# Stepwise mutation of a nanobody against an SseB N-terminal domain-containing protein

The target is an SseB protein N-terminal domain-containing protein from Saccharopolyspora.

Target sequence, possibly one domain of the protein: MSVGEPDLTALARAVSAGERPIKAFYAAFAKAVVYARRPERPGVFVTDTEGQGRWTVAFTSLDRLAAYAGECDYISMPGSIFLELVPPGVGVMVDPDDDHRLPLVARVDDFFALEREWKRTAPARQAAARKAVR

Starting nanobody, numbered sequentially along the chain: QVQLVESGGGLVQAGGSLRLSCAASGRTFILFVMGWFRQAPGKERDIVAAIILLEDSTYYADSVKGRFTISRDNAKNTVYLQMNSLKPEDTAVYYCNALHFDTRAVRFTHSWGQGTQVTVSS

Structure prediction before any mutation:
């Protein structure tokens, strides 16, 4: 019996419902094949969503990638390898158009981005200038 | 939303110890990182220690390695910072932080505590 995409989907839902820990998803994701759009140079696409951070997307199936981006050149790799390509401070949204969508923090040094974010928000609490960016 | 409440700060002589606590409450189910930052008057805020809830791995700033220990209570949404061998240079306001995701709003959110003062006298 094949196990794969349905197991990841069910696990993502369980994590979002508080039934399973996030580390269980990371373990399964690391071993699974994930899909993304193929960039011209090695790496991942990053979108800066002003006020919501910088993101890349990953898909648990090629069909989900195609639904999101249309037919396109793609890359596929184990999730652990994909996470290594993600730049510091960039979040990973898994299956962004599905109800089971799940965010990941790709690198431990993303916690250090909290220091930068705290610096940004402290002036904002005093001087609110950055919220105008859309 | 996650609400963070710190406790355990105070005045202590150099060489002493303090234990900070940070209790997280709310309806957010996906906590990624909890940790501690500190800010001395007139200085930039710096990371002190963090626990990455992915695999309970920890991070420490070089200035506190071997003296501070971050831990969590598996039965509670609480993290602790045990601070030993305190130095005057450790004097600062200590802030708890949690990196979490609200799956309904589909956003990463940083929650910060109000801070607790730690003062280490010579």
């Amino acid at each position: 019996m094949s196990v794969g995409e349905p197991d990841l989907t069910a696990l993502a839902r369980a994590v979002s419902a508080g039934e399973r820990p996030i580390k269980a998803f990371y373990a399964a994701f690391a071993k699974a094949v994930v899909y993304a759009r193929r960039p011209e140079r090695p790496g991942v696409f990053v979108t800066d969503t002003e006020g919501q951070g910088r993101w890349t997307v990953a898909f648990t199936s090629l069909d989900r990638l195609a639904a999101y981006a249309g037919e396109c050149d793609y890359i596929s790799m184990p999730g652990s390898i994909f996470l290594e390509l993600v730049p510091p401070g960039v979040g990973v949204m898994v299956d962004p158009d599905d109800d089971h969508r799940l965010p990941l923090v790709a690198r431990v040094d993303d916690f250090f981005a909290l220091e930068r974010e705290w610096k940004r928000t402290a002036p904002a609490r005093q001087a609110a200038a950055r919220k105008a960016v859309r | 939303q996650v609400q963070l409440v710190e406790s355990g700060g105070g005045l202590v002589q150099a060489g002493g110890s303090l234990r900070l606590s940070c209790a997280a409450s709310g309806r957010t189910f996906i906590l990624f990182v909890m940790g501690w930052f500190r800010q001395a008057p007139g200085k930039e805020r710096d990371i002190v220690a963090a626990i990455i809830l992915l695999e309970d791995s920890t991070y420490y700033a070089d200035s506190v390695k071997g003296r501070f220990t971050i831990s969590r209570d598996n039965a509670k949404n609480t993290v602790y910072l045990q601070m030993n061998s305190l130095k005057p240079e450790d004097t600062a306001v200590y802030y708890c932080n949690a990196l979490h995701f609200d799956t309904r709003a589909v956003r990463f959110t940083h929650s910060w505590g109000q801070g607790t003062q730690v003062t280490v006298s010579s």

Every structure and every statement about binding comes from computational prediction, not from measurement.

## 1. Binder positions 32, 54 and 59

With F to M at position 32, L to P at position 54 and Y to I at position 59 in place, predicted binding is weaker than for the starting design. The mutations remove aromatic rings from CDR1 and CDR2 and constrain the CDR2 backbone with a proline. Neither design has a reliable placement on the target, so contacts cannot explain the loss. The starting design is kept.

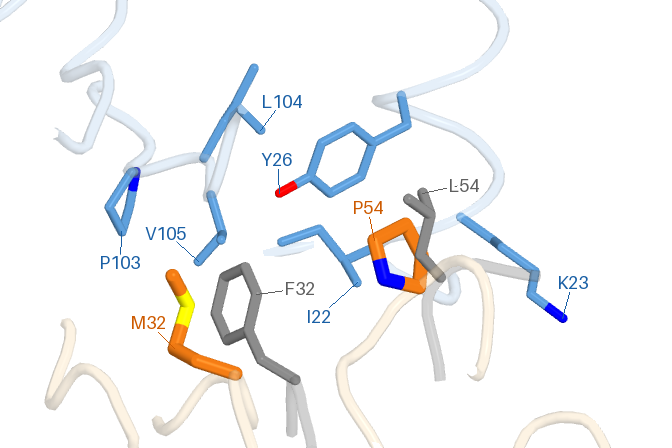
Close-up of F to M at position 32 and L to P at position 54, with old side chains in gray, new ones in orange and target residues, including I22, Y26 and P103, in blue. Here and below, any dashes link polar atoms that lie close in one sampled model; the text counts only contacts that most of the models share.

## 2. Binder positions 99, 101 and 108

When L to K at position 99, F to Q at position 101 and F to I at position 108 are applied, binding is expected to weaken. CDR3 becomes more polar and less aromatic, which may leave it less nonpolar surface to bury, but there is still no dependable pose in which to check this. The mutations are discarded.

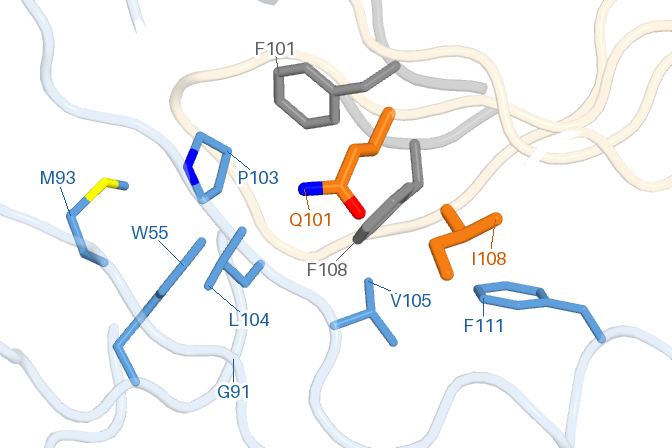
Close-up of F to I at position 108 and F to Q at position 101, with target W55, M93, P103 and V105.

## 3. Binder position 59

Following Y to R at position 59, the complex shows essentially unchanged predicted binding. A positive charge replaces an aromatic ring in CDR2, yet the nanobody's placement remains uncertain. The starting design stands.

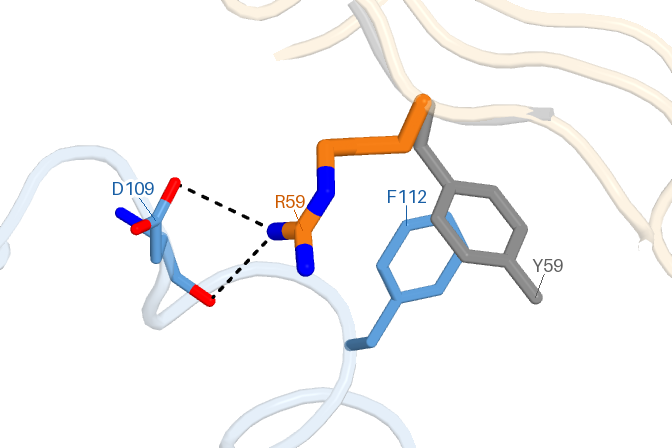
Close-up of Y to R at position 59, with the old binder laid onto the new pose and target D109 and F112 drawn.

## 4. Binder position 108

When introduced into this binder, F to L at position 108 has little effect on predicted binding. The CDR3 side chain stays hydrophobic but loses its ring. Without a settled pose, this says little about what the position needs, and the mutation is not kept.

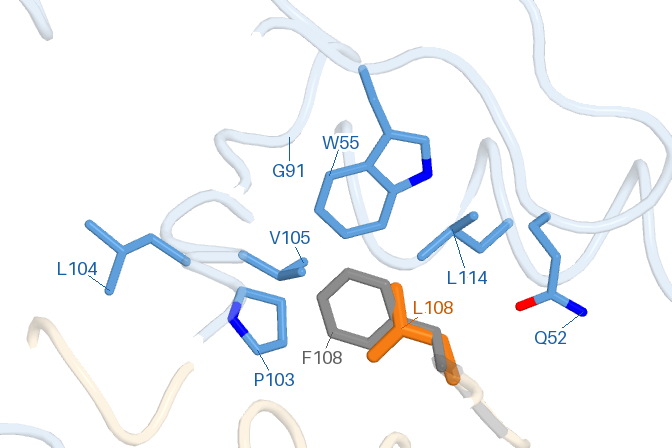
Close-up of F to L at position 108, with target Q52, W55, P103 and V105.

## 5. Binder positions 52, 59 and 103

The variant with I to L at position 52, Y to E at position 59 and T to V at position 103 is predicted to bind about as well as the starting design. Again, no contacts can be assigned with confidence. Neither a positive nor a negative charge at binder position 59 has produced a defined complex, and the starting design remains the best so far.

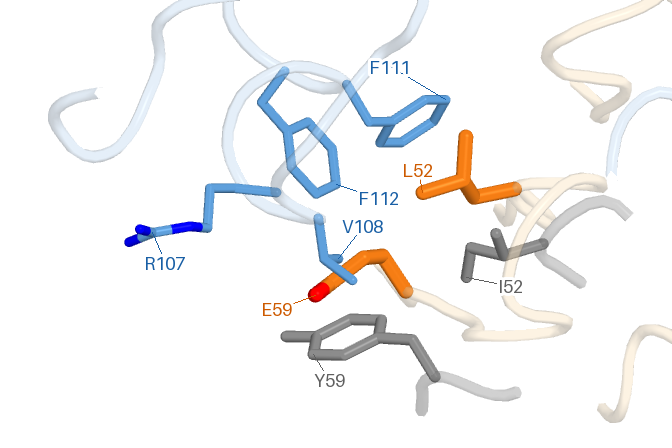
Close-up of I to L at position 52 and Y to E at position 59, with target R107, V108, F111 and F112.

## 6. Binder positions 54 and 110

For L to V at position 54 together with H to F at position 110, the prediction is a gain in affinity. A credible pose appears for the first time. In CDR2, binder V54 rests against target Y26, while in CDR3, binder F110 lies on target F111 and L114.

Those last two residues form a hydrophobic patch on a target helix, which plausibly suits phenylalanine better than the more polar histidine. The share of each mutation cannot be separated, and both are carried forward.

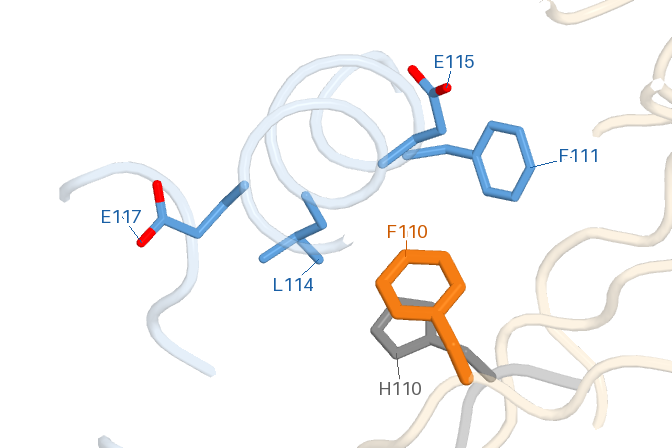
Close-up of H to F at position 110, with target F111, L114, E115 and E117.

## 7. Binder positions 32, 99 and 106

With F to W at position 32, L to H at position 99 and V to I at position 106 in place, predicted binding is far weaker than for the best design so far. The defined pose is lost. Previously, binder F32 sat against target I22, Y26, L104 and V105, and binder L99 against target V105, F111 and L114, while binder V106 only grazed target Q52 and W55.

Tryptophan may be too bulky for the first site, or histidine too polar for the second, though no single cause is isolated. All three mutations are dropped.

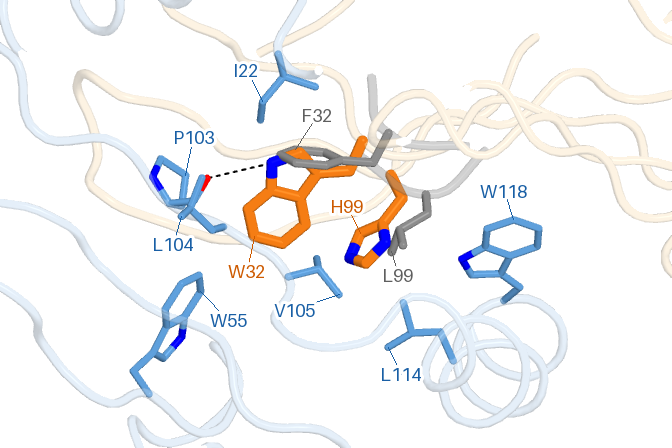
Close-up of F to W at position 32 and L to H at position 99, with target I22, L104, V105 and L114.

## 8. Binder position 101

When F to W at position 101 is applied, binding is expected to strengthen greatly. The old CDR3 phenylalanine contacted target W55 and P103, whereas the tryptophan lies on target M93 and P103. Its broader ring probably covers these nonpolar side chains well.

The pose also shifts. Binder I30 reaches target V15, binder I52 meets target A106, and binder V54 gains target I22. In exchange, binder D56 leaves target K23, and binder R107 loses its hydrogen bond to the backbone of target G51. The gain may therefore owe as much to reseating the nanobody as to the ring itself. Binder W101 is carried forward.

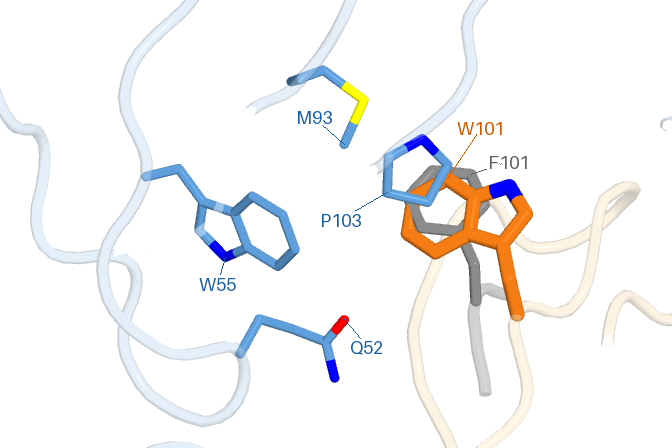
Close-up of F to W at position 101, with target Q52, W55, M93 and P103.

## 9. Binder positions 55 and 106

Following E to N at position 55 and V to G at position 106, the complex shows impaired predicted binding. Binder E55 lay against target Y26, but the asparagine only brushes target V108. Binder V106 rested on target R101, but the glycine merely skims target Q52.

The pose moves, and binder I52 trades target A106 for F111. Binder V54 also loses target A106, and framework residue F37 loses target F111. Glycine removes a packing side chain and may loosen CDR3, but this step cannot divide the loss between the mutations. Neither is kept.

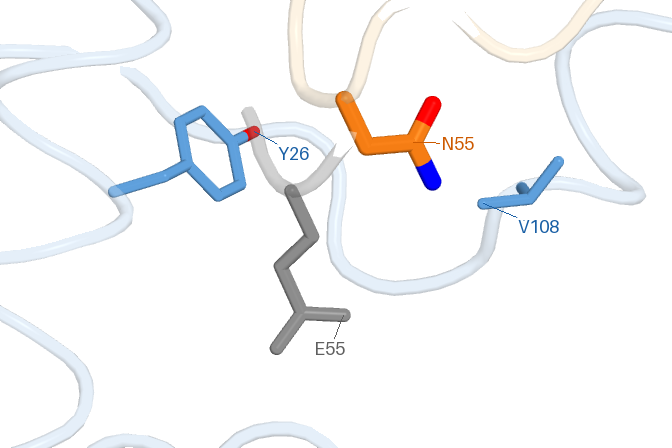
Close-up of E to N at position 55, with target Y26 and V108.

## 10. Binder positions 32, 50 and 106

When introduced together, F to H at position 32, A to F at position 50 and V to F at position 106 improve predicted binding. Binder H32 keeps its predecessor's contact with target V105 and, in place of packing on target I22, P103 and L104, forms a hydrogen bond to the P103 backbone. Binder A50 scarcely reached target F111, whereas F50 fits against target V108, F111 and F112. Binder F106 rests on target R101, as the valine did.

Elsewhere, binder I52 gains target R107 and binder D56 returns to target K23, while binder F37 parts from target F111 and binder L99 from target V105. Filling the space beside the hydrophobic helix and pairing an exposed backbone group are both plausible benefits, though neither is isolated. All three mutations are carried forward.

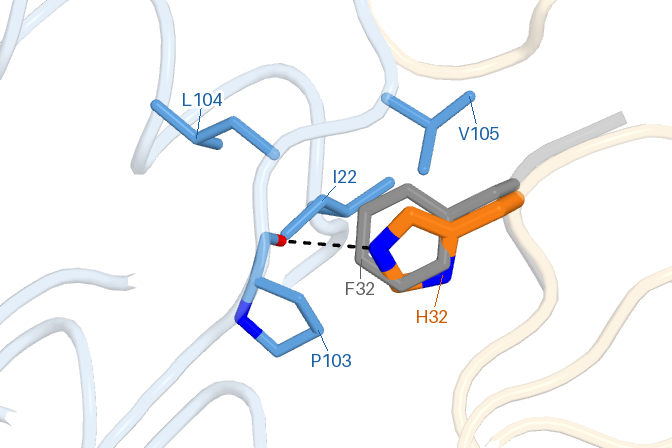
Close-up of F to H at position 32, with target I22, P103, L104 and V105.

## 11. Binder positions 30, 52 and 59

The variant with I to Q at position 30, I to F at position 52 and Y to P at position 59 is predicted to bind far less tightly than the best design so far. It no longer docks convincingly. Binder I30 had been touching target V15, S16 and I22, binder I52 target A106, R107 and V108, and binder Y59 target V108 and F112.

Glutamine brings polarity to a largely nonpolar patch, phenylalanine may crowd its site, and proline removes a ring while possibly distorting the strand. Any of these could be responsible, and none is retained.

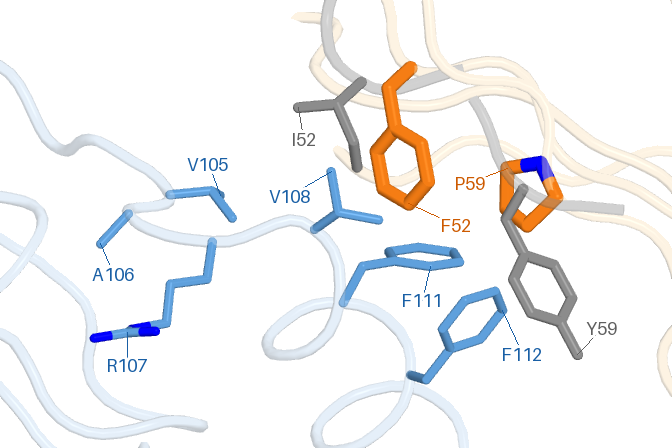
Close-up of I to F at position 52 and Y to P at position 59, with target A106, R107, V108 and F112.

## 12. Binder positions 32, 101 and 103

For H to F at position 32, W to Y at position 101 and T to L at position 103, the prediction is a large loss of affinity. The restored binder F32 touches target I22, P103 and V105, but cannot make the histidine's hydrogen bond. Binder Y101 keeps target M93 and P103 with a smaller ring, and binder L103 stays on target S16. Binder I30 loses target S16, and binder D56 loses target K23.

The missing hydrogen bond and the smaller ring are reasonable suspects, but the similar contacts explain the size of the drop poorly. The mutations are discarded.

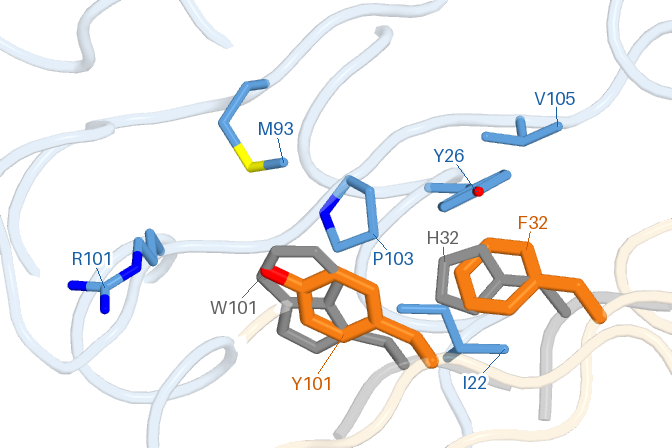
Close-up of H to F at position 32 and W to Y at position 101, with target I22, M93, P103 and V105.

## 13. Binder position 30

With I to L at position 30 in place, predicted binding is much weaker than for the best design so far. In CDR1, the isoleucine spanned target V15, S16 and I22, whereas leucine holds only V15. Binder T103 loses target S16 and binder D56 loses target K23, although binder F108 gains target L114.

The two side chains are isomers, so shape probably matters here, with isoleucine's branch near the backbone fitting the patch better. Binder I30 stays.

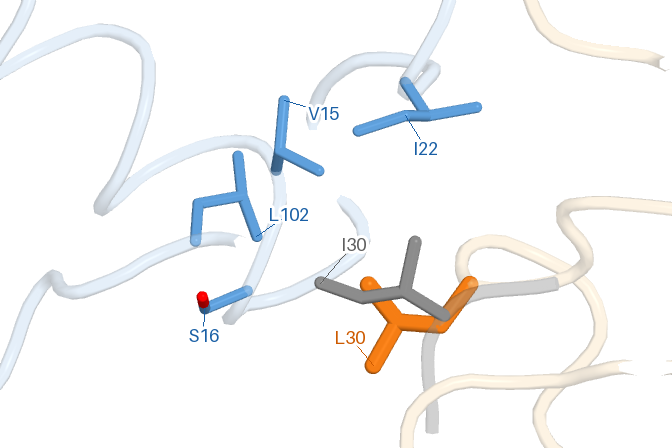
Close-up of I to L at position 30, with target V15, S16, I22 and L102.

## 14. Binder position 58

When T to S at position 58 is applied, binding is expected to weaken sharply. The CDR2 threonine made only glancing contact with target V108, and serine makes no lasting contact at all. Binder F50 also loses target V108.

These changes seem small for such a drop. Threonine favors strand conformations and may help hold its neighbors in place, but that is conjecture. Binder T58 stays.

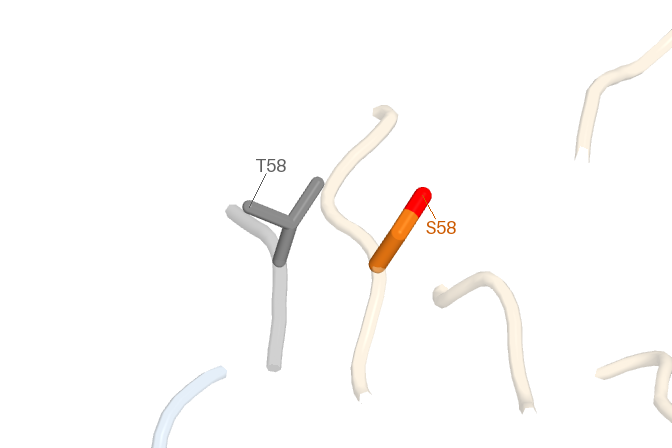
Close-up of T to S at position 58, with no target residue near enough to be drawn.

## 15. Binder position 106

Following F to I at position 106, the complex shows about the same predicted binding. Both side chains rest on target R101, and binder L99 regains target V105. Valine also made the R101 contact, so this site seems to accept varied hydrophobic side chains without requiring a ring. The best design so far keeps F106.

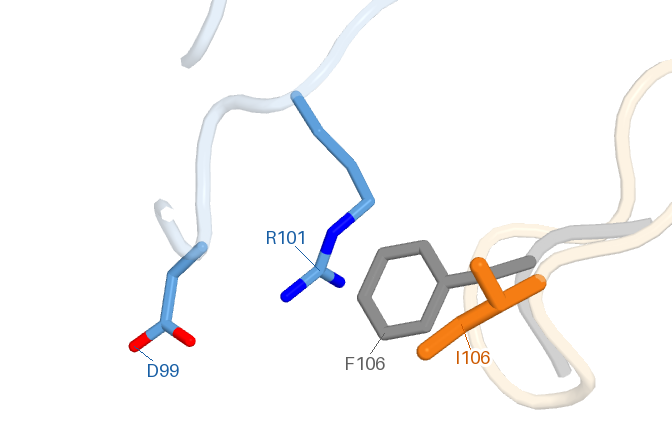
Close-up of F to I at position 106, with target D99 and R101.

## 16. Binder position 55

When introduced alone, E to N at position 55 improves predicted binding. Asparagine preserves the glutamate's contact with target Y26 and adds a hydrogen bond to the backbone of target A106. Its amide can donate a hydrogen bond, which a charged glutamate cannot. Binder W101 also gains target R101, and binder F106 gains target D99.

The same mutation was part of the loss in step 9, where this bond did not form. The accompanying glycine, or the absence of the step 10 mutations, may account for the difference. Binder N55 is carried forward.

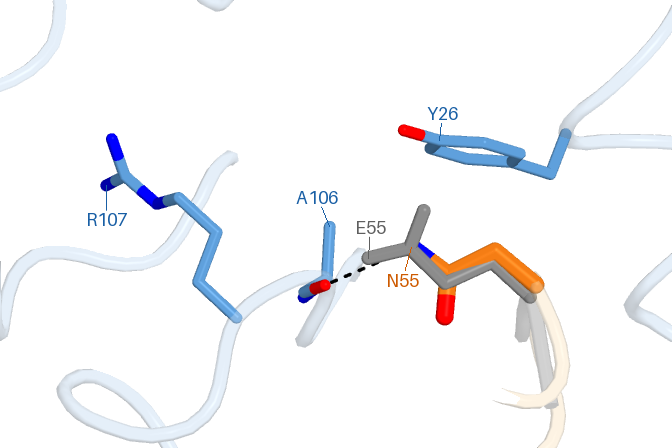
Close-up of E to N at position 55, with target Y26, A106 and R107.

## 17. Binder position 110

The variant with F to A at position 110 is predicted to bind less tightly than the best design so far. The phenylalanine lay along target F111, L114, E115 and W118, none of which alanine steadily reaches. Binder T109 also loses target W118, binder W101 loses target R101, and binder V54 loses target A106.

This single mutation supports the inference from step 6 that a large nonpolar ring suits the helix face. Binder F110 stays.

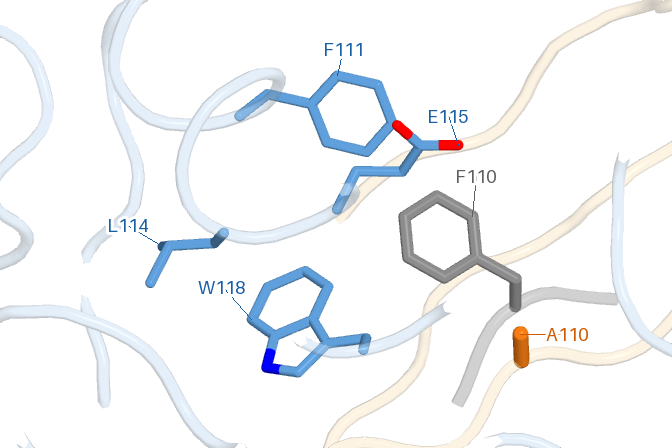
Close-up of F to A at position 110, with target F111, L114, E115 and W118.

## 18. Binder position 31

For L to R at position 31, the prediction is a loss of affinity. Both CDR1 side chains make only marginal contact with target I22, and the one other change is that binder T109 leaves target W118. The contacts offer no clear explanation, and the mutation is not kept.

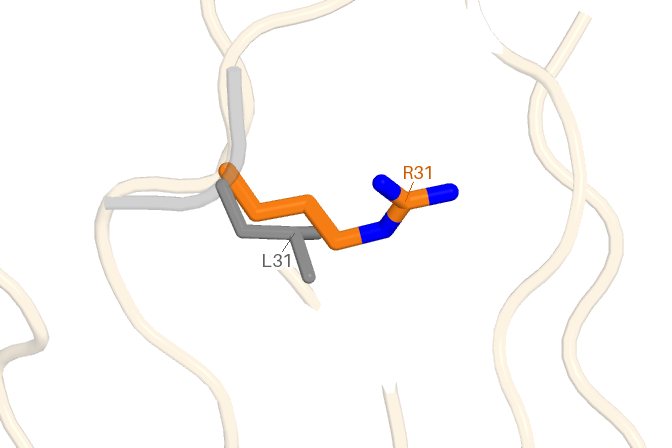
Close-up of L to R at position 31, with no target residue close enough to be shown.

## The resulting design

The best design overall comes from step 16 and differs from the start by H32, F50, V54, N55, W101, F106 and F110. It has a confidently modelled interface and is predicted to bind far better than the starting nanobody.

Final sequence: QVQLVESGGGLVQAGGSLRLSCAASGRTFILHVMGWFRQAPGKERDIVAFIILVNDSTYYADSVKGRFTISRDNAKNTVYLQMNSLKPEDTAVYYCNALHWDTRAFRFTFSWGQGTQVTVSS

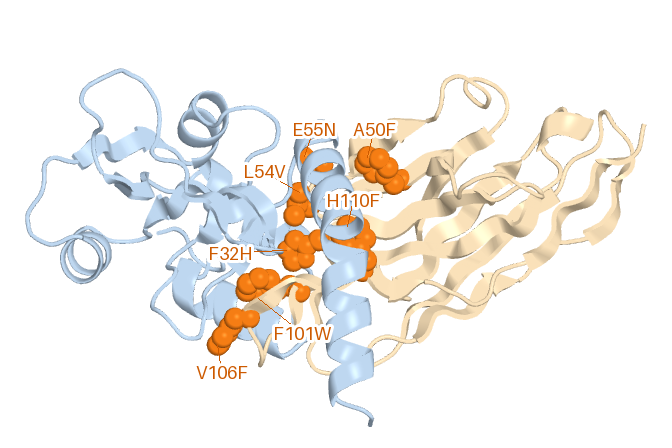
The whole final complex, with the target in pale blue, the binder in pale orange and the side chains that differ from the start as orange spheres.

## What this target wants from a binder

The predictions favor broad hydrophobic coverage of the target helix running from V108 to W118. Binder F110 and F50 supply aromatic rings there, supported by binder V33, L99 and Y59 and framework residues F37 and I47. On the target's strands, they favor tryptophan at binder position 101, over target M93 and P103, with binder F108 nearby on target W55, P103 and V105. Around target V15, I22, Y26 and A106, the preferred design uses the branched aliphatic binder residues I30, I52 and V54. Binder position 106 accepts either phenylalanine or isoleucine against target R101.

Polar groups appear most useful where they have a definite partner. Binder H32 and N55 hydrogen-bond to the target backbone at P103 and A106, respectively, and the backbone of binder F108 bonds to target Q52. Binder D56 forms a salt bridge with target K23, although the like-charged binder R72 also lies close to that lysine.

The predictions argue against removing the ring at binder position 110, placing arginine at position 31, and making even conservative swaps of binder I30 to leucine or T58 to serine. Glycine at binder position 106, proline in CDR2, a smaller ring at position 101 and polar replacements at positions 30 and 99 are also suspect, though each was tested only alongside other mutations.